# Side-chain changes in a nanobody directed at a UspA domain-containing protein

Target, a UspA domain-containing protein: MTEQQAHRFERGTDGPKVIVAGVDGSDSSLRAAAYAAGLARRQGALLAIVYVQPVLAGGAALGAPVADTTEEIAQDLAAQIRESMERIKGIFDIRWEFHTFRGDPYNGLVKAADDLTADAVVVGASEQAGHRFVGSVAVRLVKAGRWPVTVVP

Starting nanobody, numbered sequentially along the chain: EVQLVESGGGLVQPGGSLRLSCAASGFTFKYFVMAWFRQAPGKEREGVSGIRTSRGRTYYADSVKGRFTISSDNAKNTVYLQMNSLRPEDTAVYYCARGNPTNNNILDPSRYEYWGKGTLVTVSS

The two are predicted to dock like this:
């Protein structure tokens, strides 16, 4: 037996091919997307950035201004991310896509990961009242046990 | 790091005007919600006005509509609150806050993670 296998890790052939990054506009979710971009670059993987638009039928009655729509918010987030990706395009060559889904964050991410045949899912730690903690979406994804999950602080 | 620095507070007579400024740093200003809140002694912090900096869309509490104007200068990373026709009940510490791009409840203080230290506005004879 040789001391070493002749196999060499090949980017885009070994490791994850599709990495889903969930974003909700928070700084932690954008840090998670940036971390996922680094992983995708190193792996030669597709970075799929996913925003789950809330369904706010009951929540819209709670004082949200009528001038803001969930679609306008999603478009602004997509534009912010596109500008960030364009700034790094000359430095990094990353294949990426931006996707929107509707529903609650957990079910939307599961559907996205299924539809996109994700090999890994990356999400940010939740922030509330200035404190970071692992939120219910991340815990539920880990408990589902269907993908490797990275929670980025 | 995100930093928000308010200025422009002071003492003014009823009917007078003041302009507050909030200088922001540590983030890409264009893609956020910026808002002004105020807190009078013994009262809860309340939303005054907000602006979505990407589109320039503005929001006002009913108590200040027609008297206050929020604006932004994205080149200077600064949000302004022009306060006209000031009344004694406008007396408060005014706070600048930054909310996430996805904040859709603009005047709710619980939707904001980053706050300035505040600037005092006193309206009295």
């Amino acid at each position: 037996m040789t001391e070493q296998q002749a196999h060499r890790f090949e980017r885009g052939t070994d490791g994850p091919k599709v990495i889903v990054a969930g974003v909700d506009g928070s700084d932690s979710s954008l840090r998670a997307a940036a971390y996922a971009a680094g992983l995708a670059r190193r792996q030669g993987a597709l970075l799929a950035i996913v925003y789950v638009q809330p369904v706010l039928a009951g929540g819209a009655a709670l004082g949200a201004p009528v001038a803001d729509t969930t679609e306008e918010i999603a478009q602004d987030l997509a534009a912010q991310i596109r500008e960030s990706m364009e700034r790094i395009k000359g430095i990094f060559d990353i294949r990426w896509e931006f996707h929107t889904f509707r529903g609650d964050p957990y079910n939307g991410l599961v559907k996205a990961a299924d539809d996109l045949t994700a090999d890994a899912v990356v999400v940010g730690a939740s922030e509330q009242a200035g404190h970071r903690f692992v939120g219910s979406v991340a815990v539920r994804l880990v408990k589902a046990g269907r993908w490797p999950v990275t929670v980025v602080p | 790091e995100v930093q928000l620095v308010e200025s422009g507070g002071g003492l003014v007579q009823p009917g007078g005007s003041l302009r507050l400024s909030c200088a922001a740093s540590g983030f890409t200003f264009k893609y956020f919600v910026m808002a002004w809140f105020r807190q009078a002694p013994g009262k809860e912090r309340e939303g005054v006005s907000g602006i979505r900096t990407s589109r320039g869309r503005t929001y006002y509490a009913d108590s200040v509509k027609g008297r206050f104007t929020i604006s932004s200068d994205n080149a200077k990373n600064t949000v302004y609150l022009q306060m006209n026709s000031l009344r004694p009940e406008d007396t408060a510490v005014y706070y600048c806050a930054r909310g996430n791009p996805t904040n859709n409840n603009i005047l709710d203080p619980s939707r904001y993670e980053y706050w300035g230290k505040g600037t005092l506005v006193t309206v009295s004879s």

All structures and effects on binding described here are computed, and none has been measured.

Round 1. R55K in CDR2 weakens the modelled interaction. The arginine packs against target E72 and D76, hydrogen-bonds to the E72 backbone and forms a salt bridge with D76, whereas lysine only grazes this helix. Charge alone seems insufficient without the broad guanidinium group. The starting sequence remains the working design.

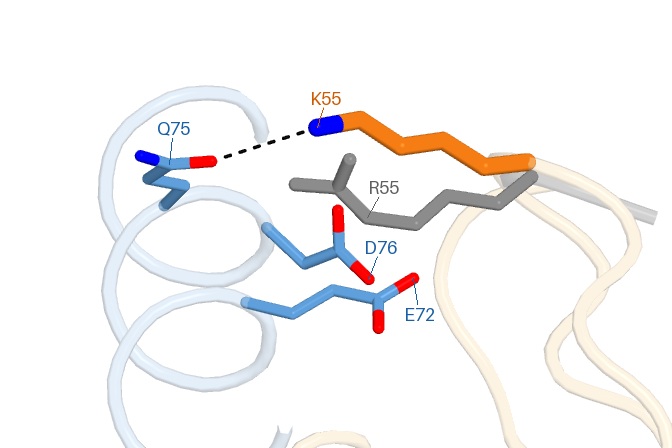
R55K beside target E72, Q75 and D76, with the old side chain gray, the new one orange and target residues blue. Here and below, any dashes link polar atoms that lie close in one sampled model; some don't hold up in repeat predictions, and the text doesn't count them.

Round 2. With P101A in CDR3, predicted binding improves, and the change is kept. Alanine gives up proline's packing on target G25 and only brushes I73 and Q80, but binder R52 gains contact with target D68, and binder Y59 and N104 with target A67. Removing the rigid ring may let the loops settle more favorably.

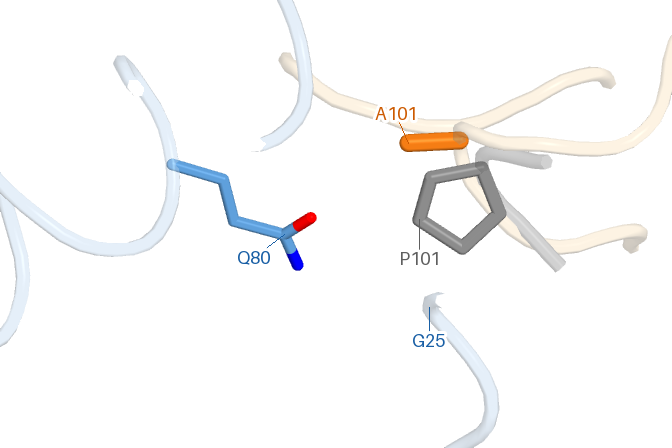
P101A with target G25 and Q80.

Round 3. F32Y/N100A/T102Y/N105L is predicted to be strongly deleterious and is discarded. No reliable pose emerges, so new contacts cannot be read. Binder T102 had hydrogen-bonded to the target D24 backbone while nestling among Y51, I73 and L77. Tyrosine may be too large there, although the four changes cannot be separated.

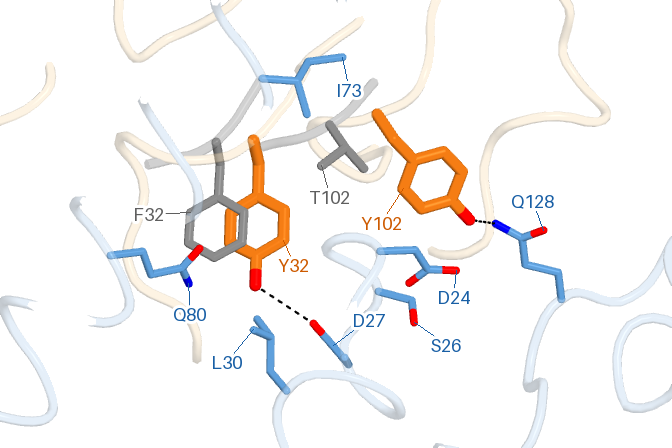
T102Y and F32Y among target residues including D24, D27, I73 and Q80.

Round 4. F32Y/E113D strengthens the modelled interaction and joins the working design. In CDR1, the added hydroxyl turns a marginal contact into a hydrogen bond with target Q80. In CDR3, the shorter acid stops packing on target S26 but stays near the like-charged D27. Binder R55 gains a hydrogen bond to target Q75, while several contacts with A67 and D68 disappear. Either change could supply the benefit.

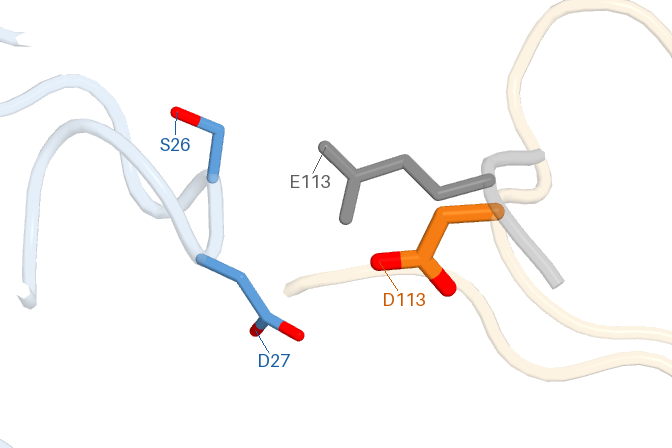
E113D with target S26 and D27.

Round 5. Predicted binding falls sharply with Y32L/Y114L, which is set aside. Neither leucine holds a contact, so the hydrogen bond to target Q80 and a slight touch on D27 are lost. The pose also shifts, separating binder R98 from target D27 and binder R55 from the E72 backbone. One or both tyrosines may help orient the nanobody.

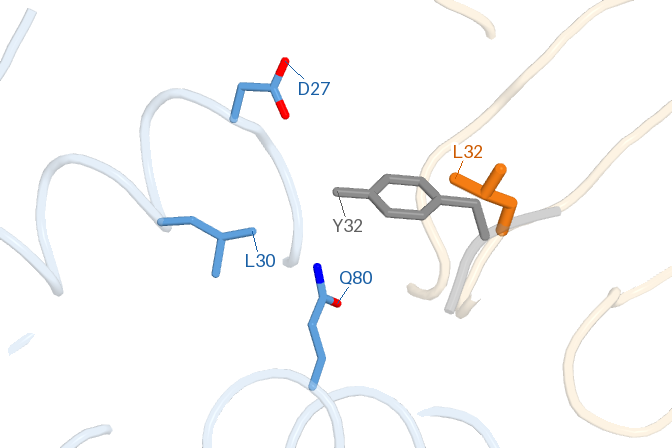
Y32L with target D27, L30 and Q80.

Round 6. R55S/A101Q makes the modelled interaction much weaker and is not retained. Glutamine hydrogen-bonds to target Q80 and the D76 backbone, but binder Y32 loses its own bond to Q80. Serine keeps none of arginine's contacts with target E72, Q75 and D76, a plausible cause given round 1.

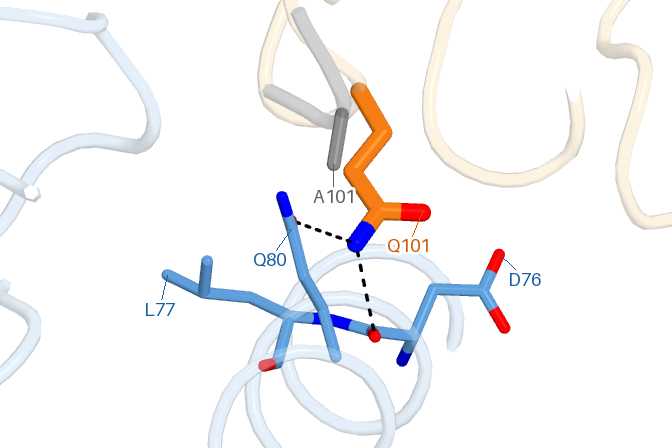
A101Q with target D76, L77 and Q80.

Round 7. Y31N in CDR1 greatly reduces predicted binding, and the tyrosine stays. Its ring lies across target A79, Q80 and E83, with a hydrogen bond to E83. The asparagine variant has no dependable pose, suggesting that a small polar group cannot replace this broad contact with the helix.

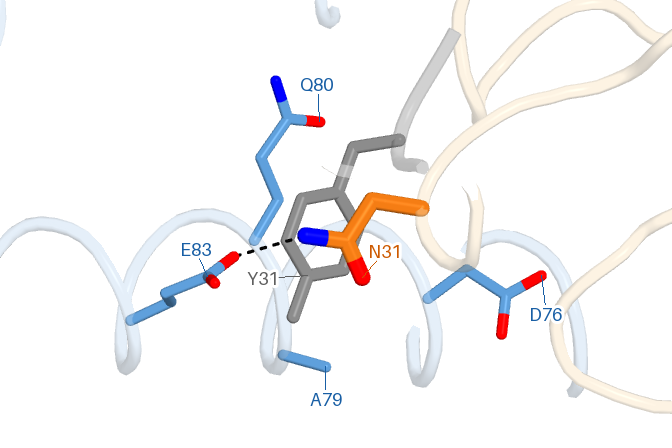
Y31N with target D76, A79, Q80 and E83.

Round 8. Y31L/Y32N/R57A/N103L is predicted to be highly deleterious and is dropped. The variant cannot be placed with confidence. It removes both CDR1 tyrosines from the target helix, along with the salt bridges from binder R57 to target D68 and E72, while binder N103 had only skimmed target I73. No single loss can be held responsible.

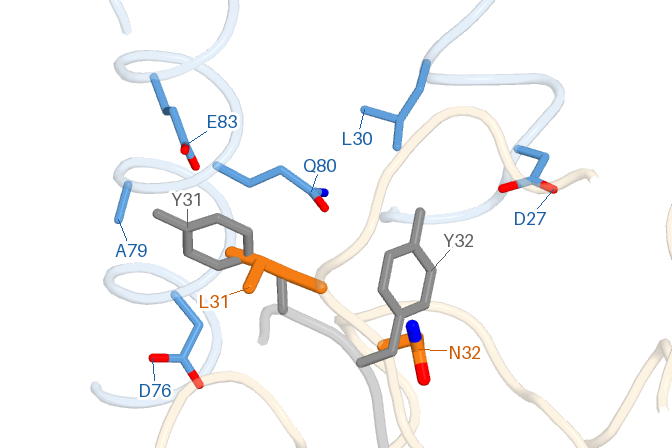
Y31L and Y32N near target residues including D27, A79, Q80 and E83.

Round 9. Y31F leaves predicted binding essentially unchanged, and the working design stands. Phenylalanine loses the hydrogen bond to target E83 but still covers A79, Q80 and E83. Together with round 7, this implies that the ring matters more than its hydroxyl.

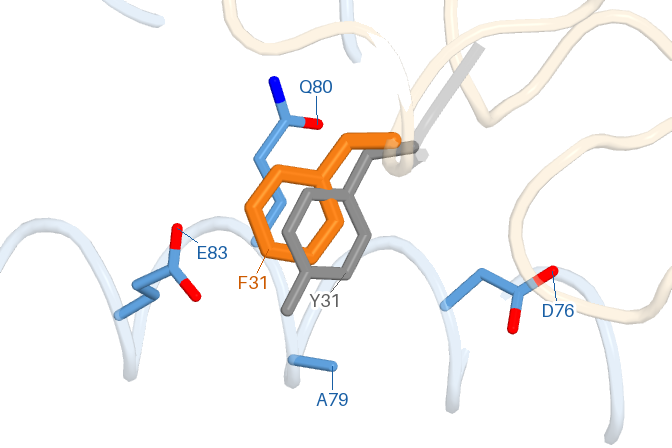
Y31F with target D76, A79, Q80 and E83.

Round 10. Under Y31T/Y114N the modelled interaction becomes far weaker, and the pair is rejected. No credible pose is found. Binder Y114 had only slight contact with target D27, so losing the ring at 31 is the likelier explanation, though it is not isolated here.

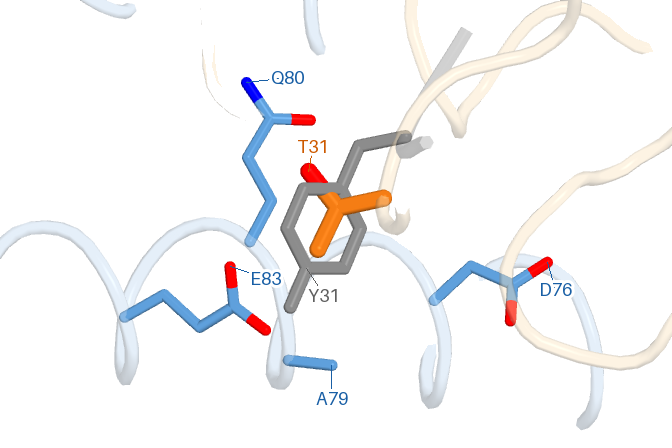
Y31T with target D76, A79, Q80 and E83.

Round 11. Y31F/N104F/D113N/Y114D reduces predicted binding severely and is not carried forward. Binder F31 preserves its packing, and F104 gains contact with target P54 and L56. Binder N113 removes one negative charge near target D27, but D114 introduces another. Since Y31F alone is neutral, the cost probably lies in CDR3, perhaps in this new repulsion or the lost ring at 114.

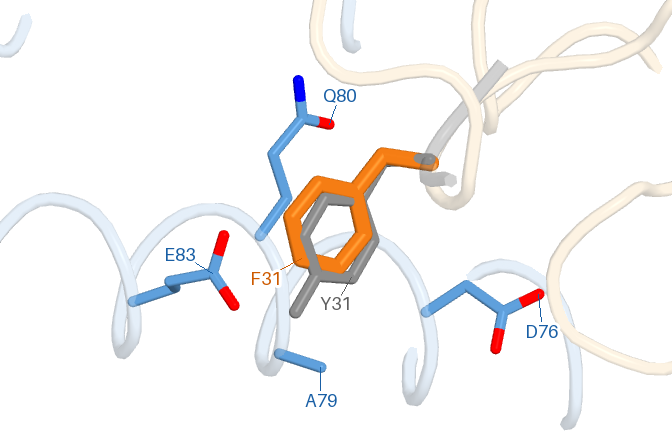
Y31F with target D76, A79, Q80 and E83.

Round 12. Y59M in CDR2 is predicted to be neutral and is not adopted. Tyrosine packs on target V66 and hydrogen-bonds to D68, while methionine merely brushes G63 and A64. These tyrosine contacts apparently contribute little.

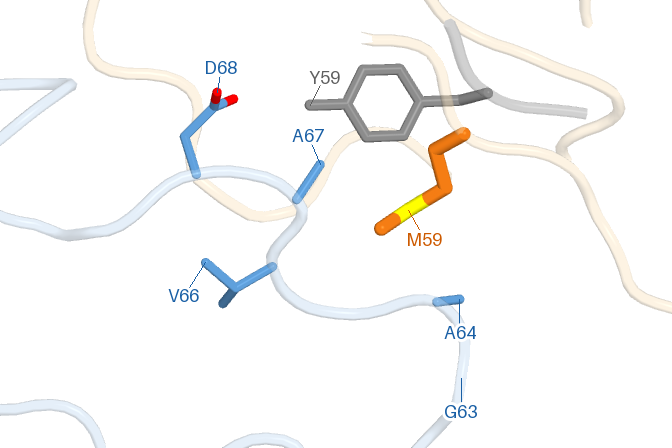
Y59M with target G63, A64, V66, A67 and D68.

Round 13. The modelled interaction weakens with Y32N/R57I/R98K/A101T, so the working design stays. Binder T101 packs on target D76 and L77 and hydrogen-bonds to Q80, which N32 no longer reaches. However, the salt bridges from binder 57 to target D68 and E72 and from binder 98 to target D27 vanish. The pose shifts, and binder R52 also loses its bridge to D68. The lost charge pairs plausibly outweigh the gains.

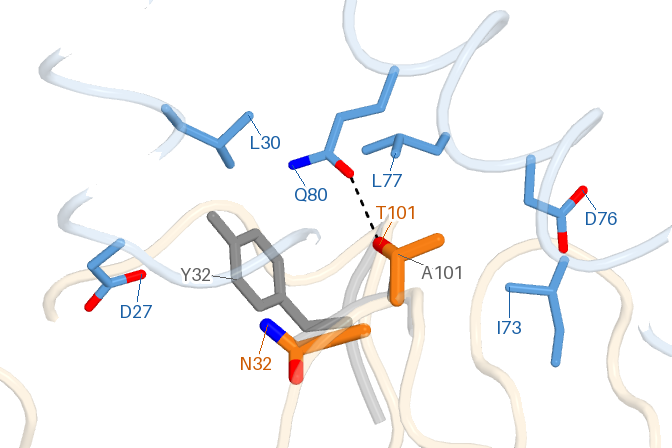
A101T and Y32N among target residues including D27, D76, L77 and Q80.

Round 14. S54P/T102H lowers predicted binding greatly and is abandoned. The model yields no trustworthy pose. Proline cannot reproduce serine's hydrogen bond to target D76 and may distort CDR2, while histidine may crowd threonine's site among target D24, Y51 and I73. Either could account for the result.

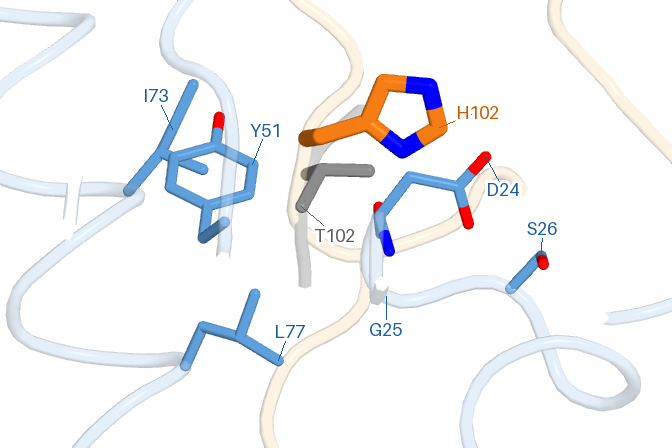
T102H among target residues including D24, Y51, I73 and L77.

Round 15. Y31F/S54Y/N100A/A101V is predicted to be beneficial and becomes the working design. Binder Y54 trades a hydrogen bond to target D76 for packing on D76 and A79, and V101 rests on D76 and L77, where alanine made only slight contacts. Binder F31 and A100 preserve the earlier packing, although R55 loses its bond to the target E72 backbone. Fuller coverage of the helix may explain the gain, but neither Y54 nor V101 is tested alone.

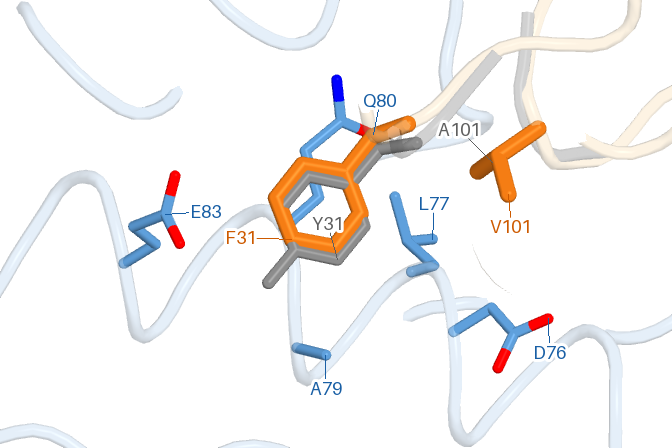
Y31F and A101V with target D76, L77, A79, Q80 and E83.

Round 16. D108S in CDR3 has no appreciable effect on predicted binding and is left out. Neither side chain makes a lasting contact with the target, which fits the indifference to this charge.

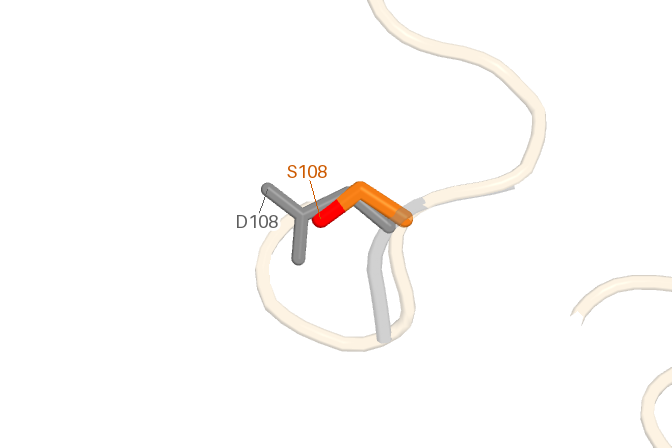
D108S, with no target residue close enough to be drawn.

Round 17. With R52L in CDR2 the modelled interaction is much weaker, and the arginine is retained. It packs on target D68 and I73 and forms a salt bridge with D68, whereas the leucine variant has no reliable pose. Hydrophobic bulk apparently cannot replace arginine's reach and charge.

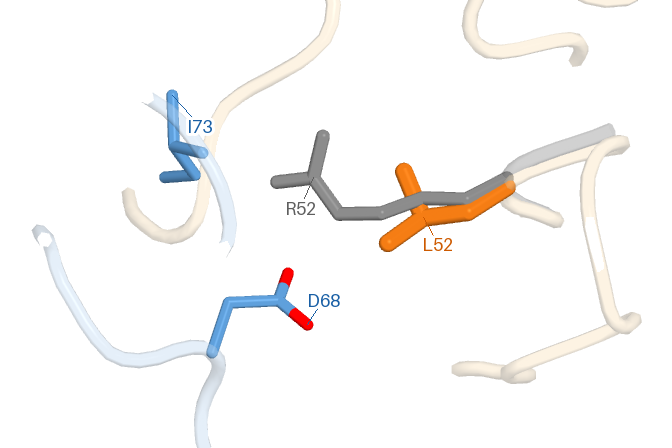
R52L laid onto the earlier design's pose, with target D68 and I73.

The best design is that of round 15, which differs from the start by Y31F/F32Y/S54Y/N100A/P101V/E113D. Its predicted binding is far better than the starting nanobody's, and its interface is modelled with confidence.

Final sequence: EVQLVESGGGLVQPGGSLRLSCAASGFTFKFYVMAWFRQAPGKEREGVSGIRTYRGRTYYADSVKGRFTISSDNAKNTVYLQMNSLRPEDTAVYYCARGAVTNNNILDPSRYDYWGKGTLVTVSS

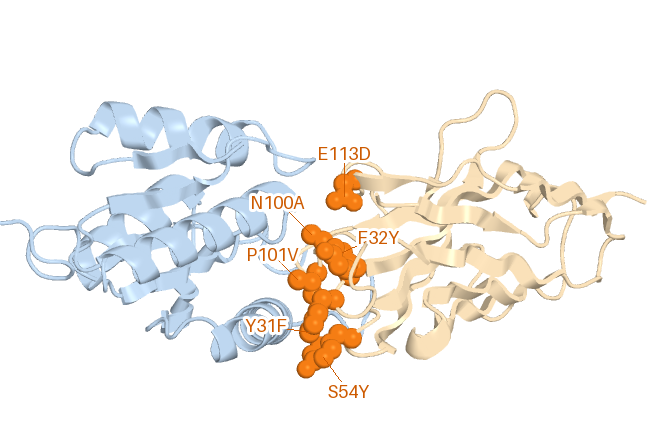
The final complex, with the target pale blue, the binder pale orange and side chains that differ from the start as orange spheres.

The predictions favor a binder that pairs arginines with the target's acidic residues and covers its helix from E72 to E83. Binder R52, engaging target D68, and R55, engaging D76, have the clearest support, since each suffers from a single replacement. Binder R57 meets target D68 and E72, and R98 meets D27, though both are changed only in combinations. The salt bridge from binder K30 to target E83 is untested.

Along the helix, the models favor an aromatic ring at binder 31, either phenylalanine or tyrosine, over target A79, Q80 and E83. Tyrosines at 32 and 54 and a compact nonpolar residue at 101 belong to improved designs, with only alanine over proline at 101 demonstrated alone. Threonine appears to suit binder 102, between target D24, Y51, I73 and L77, while 59 and 108 tolerate the substitutions tried.

The predictions argue against replacing R52 or R55 or removing the ring at 31. More tentatively, because the evidence comes from combined changes, they disfavor bulky rings at 102 and the loss of Y114, including its replacement by an acid beside target D27.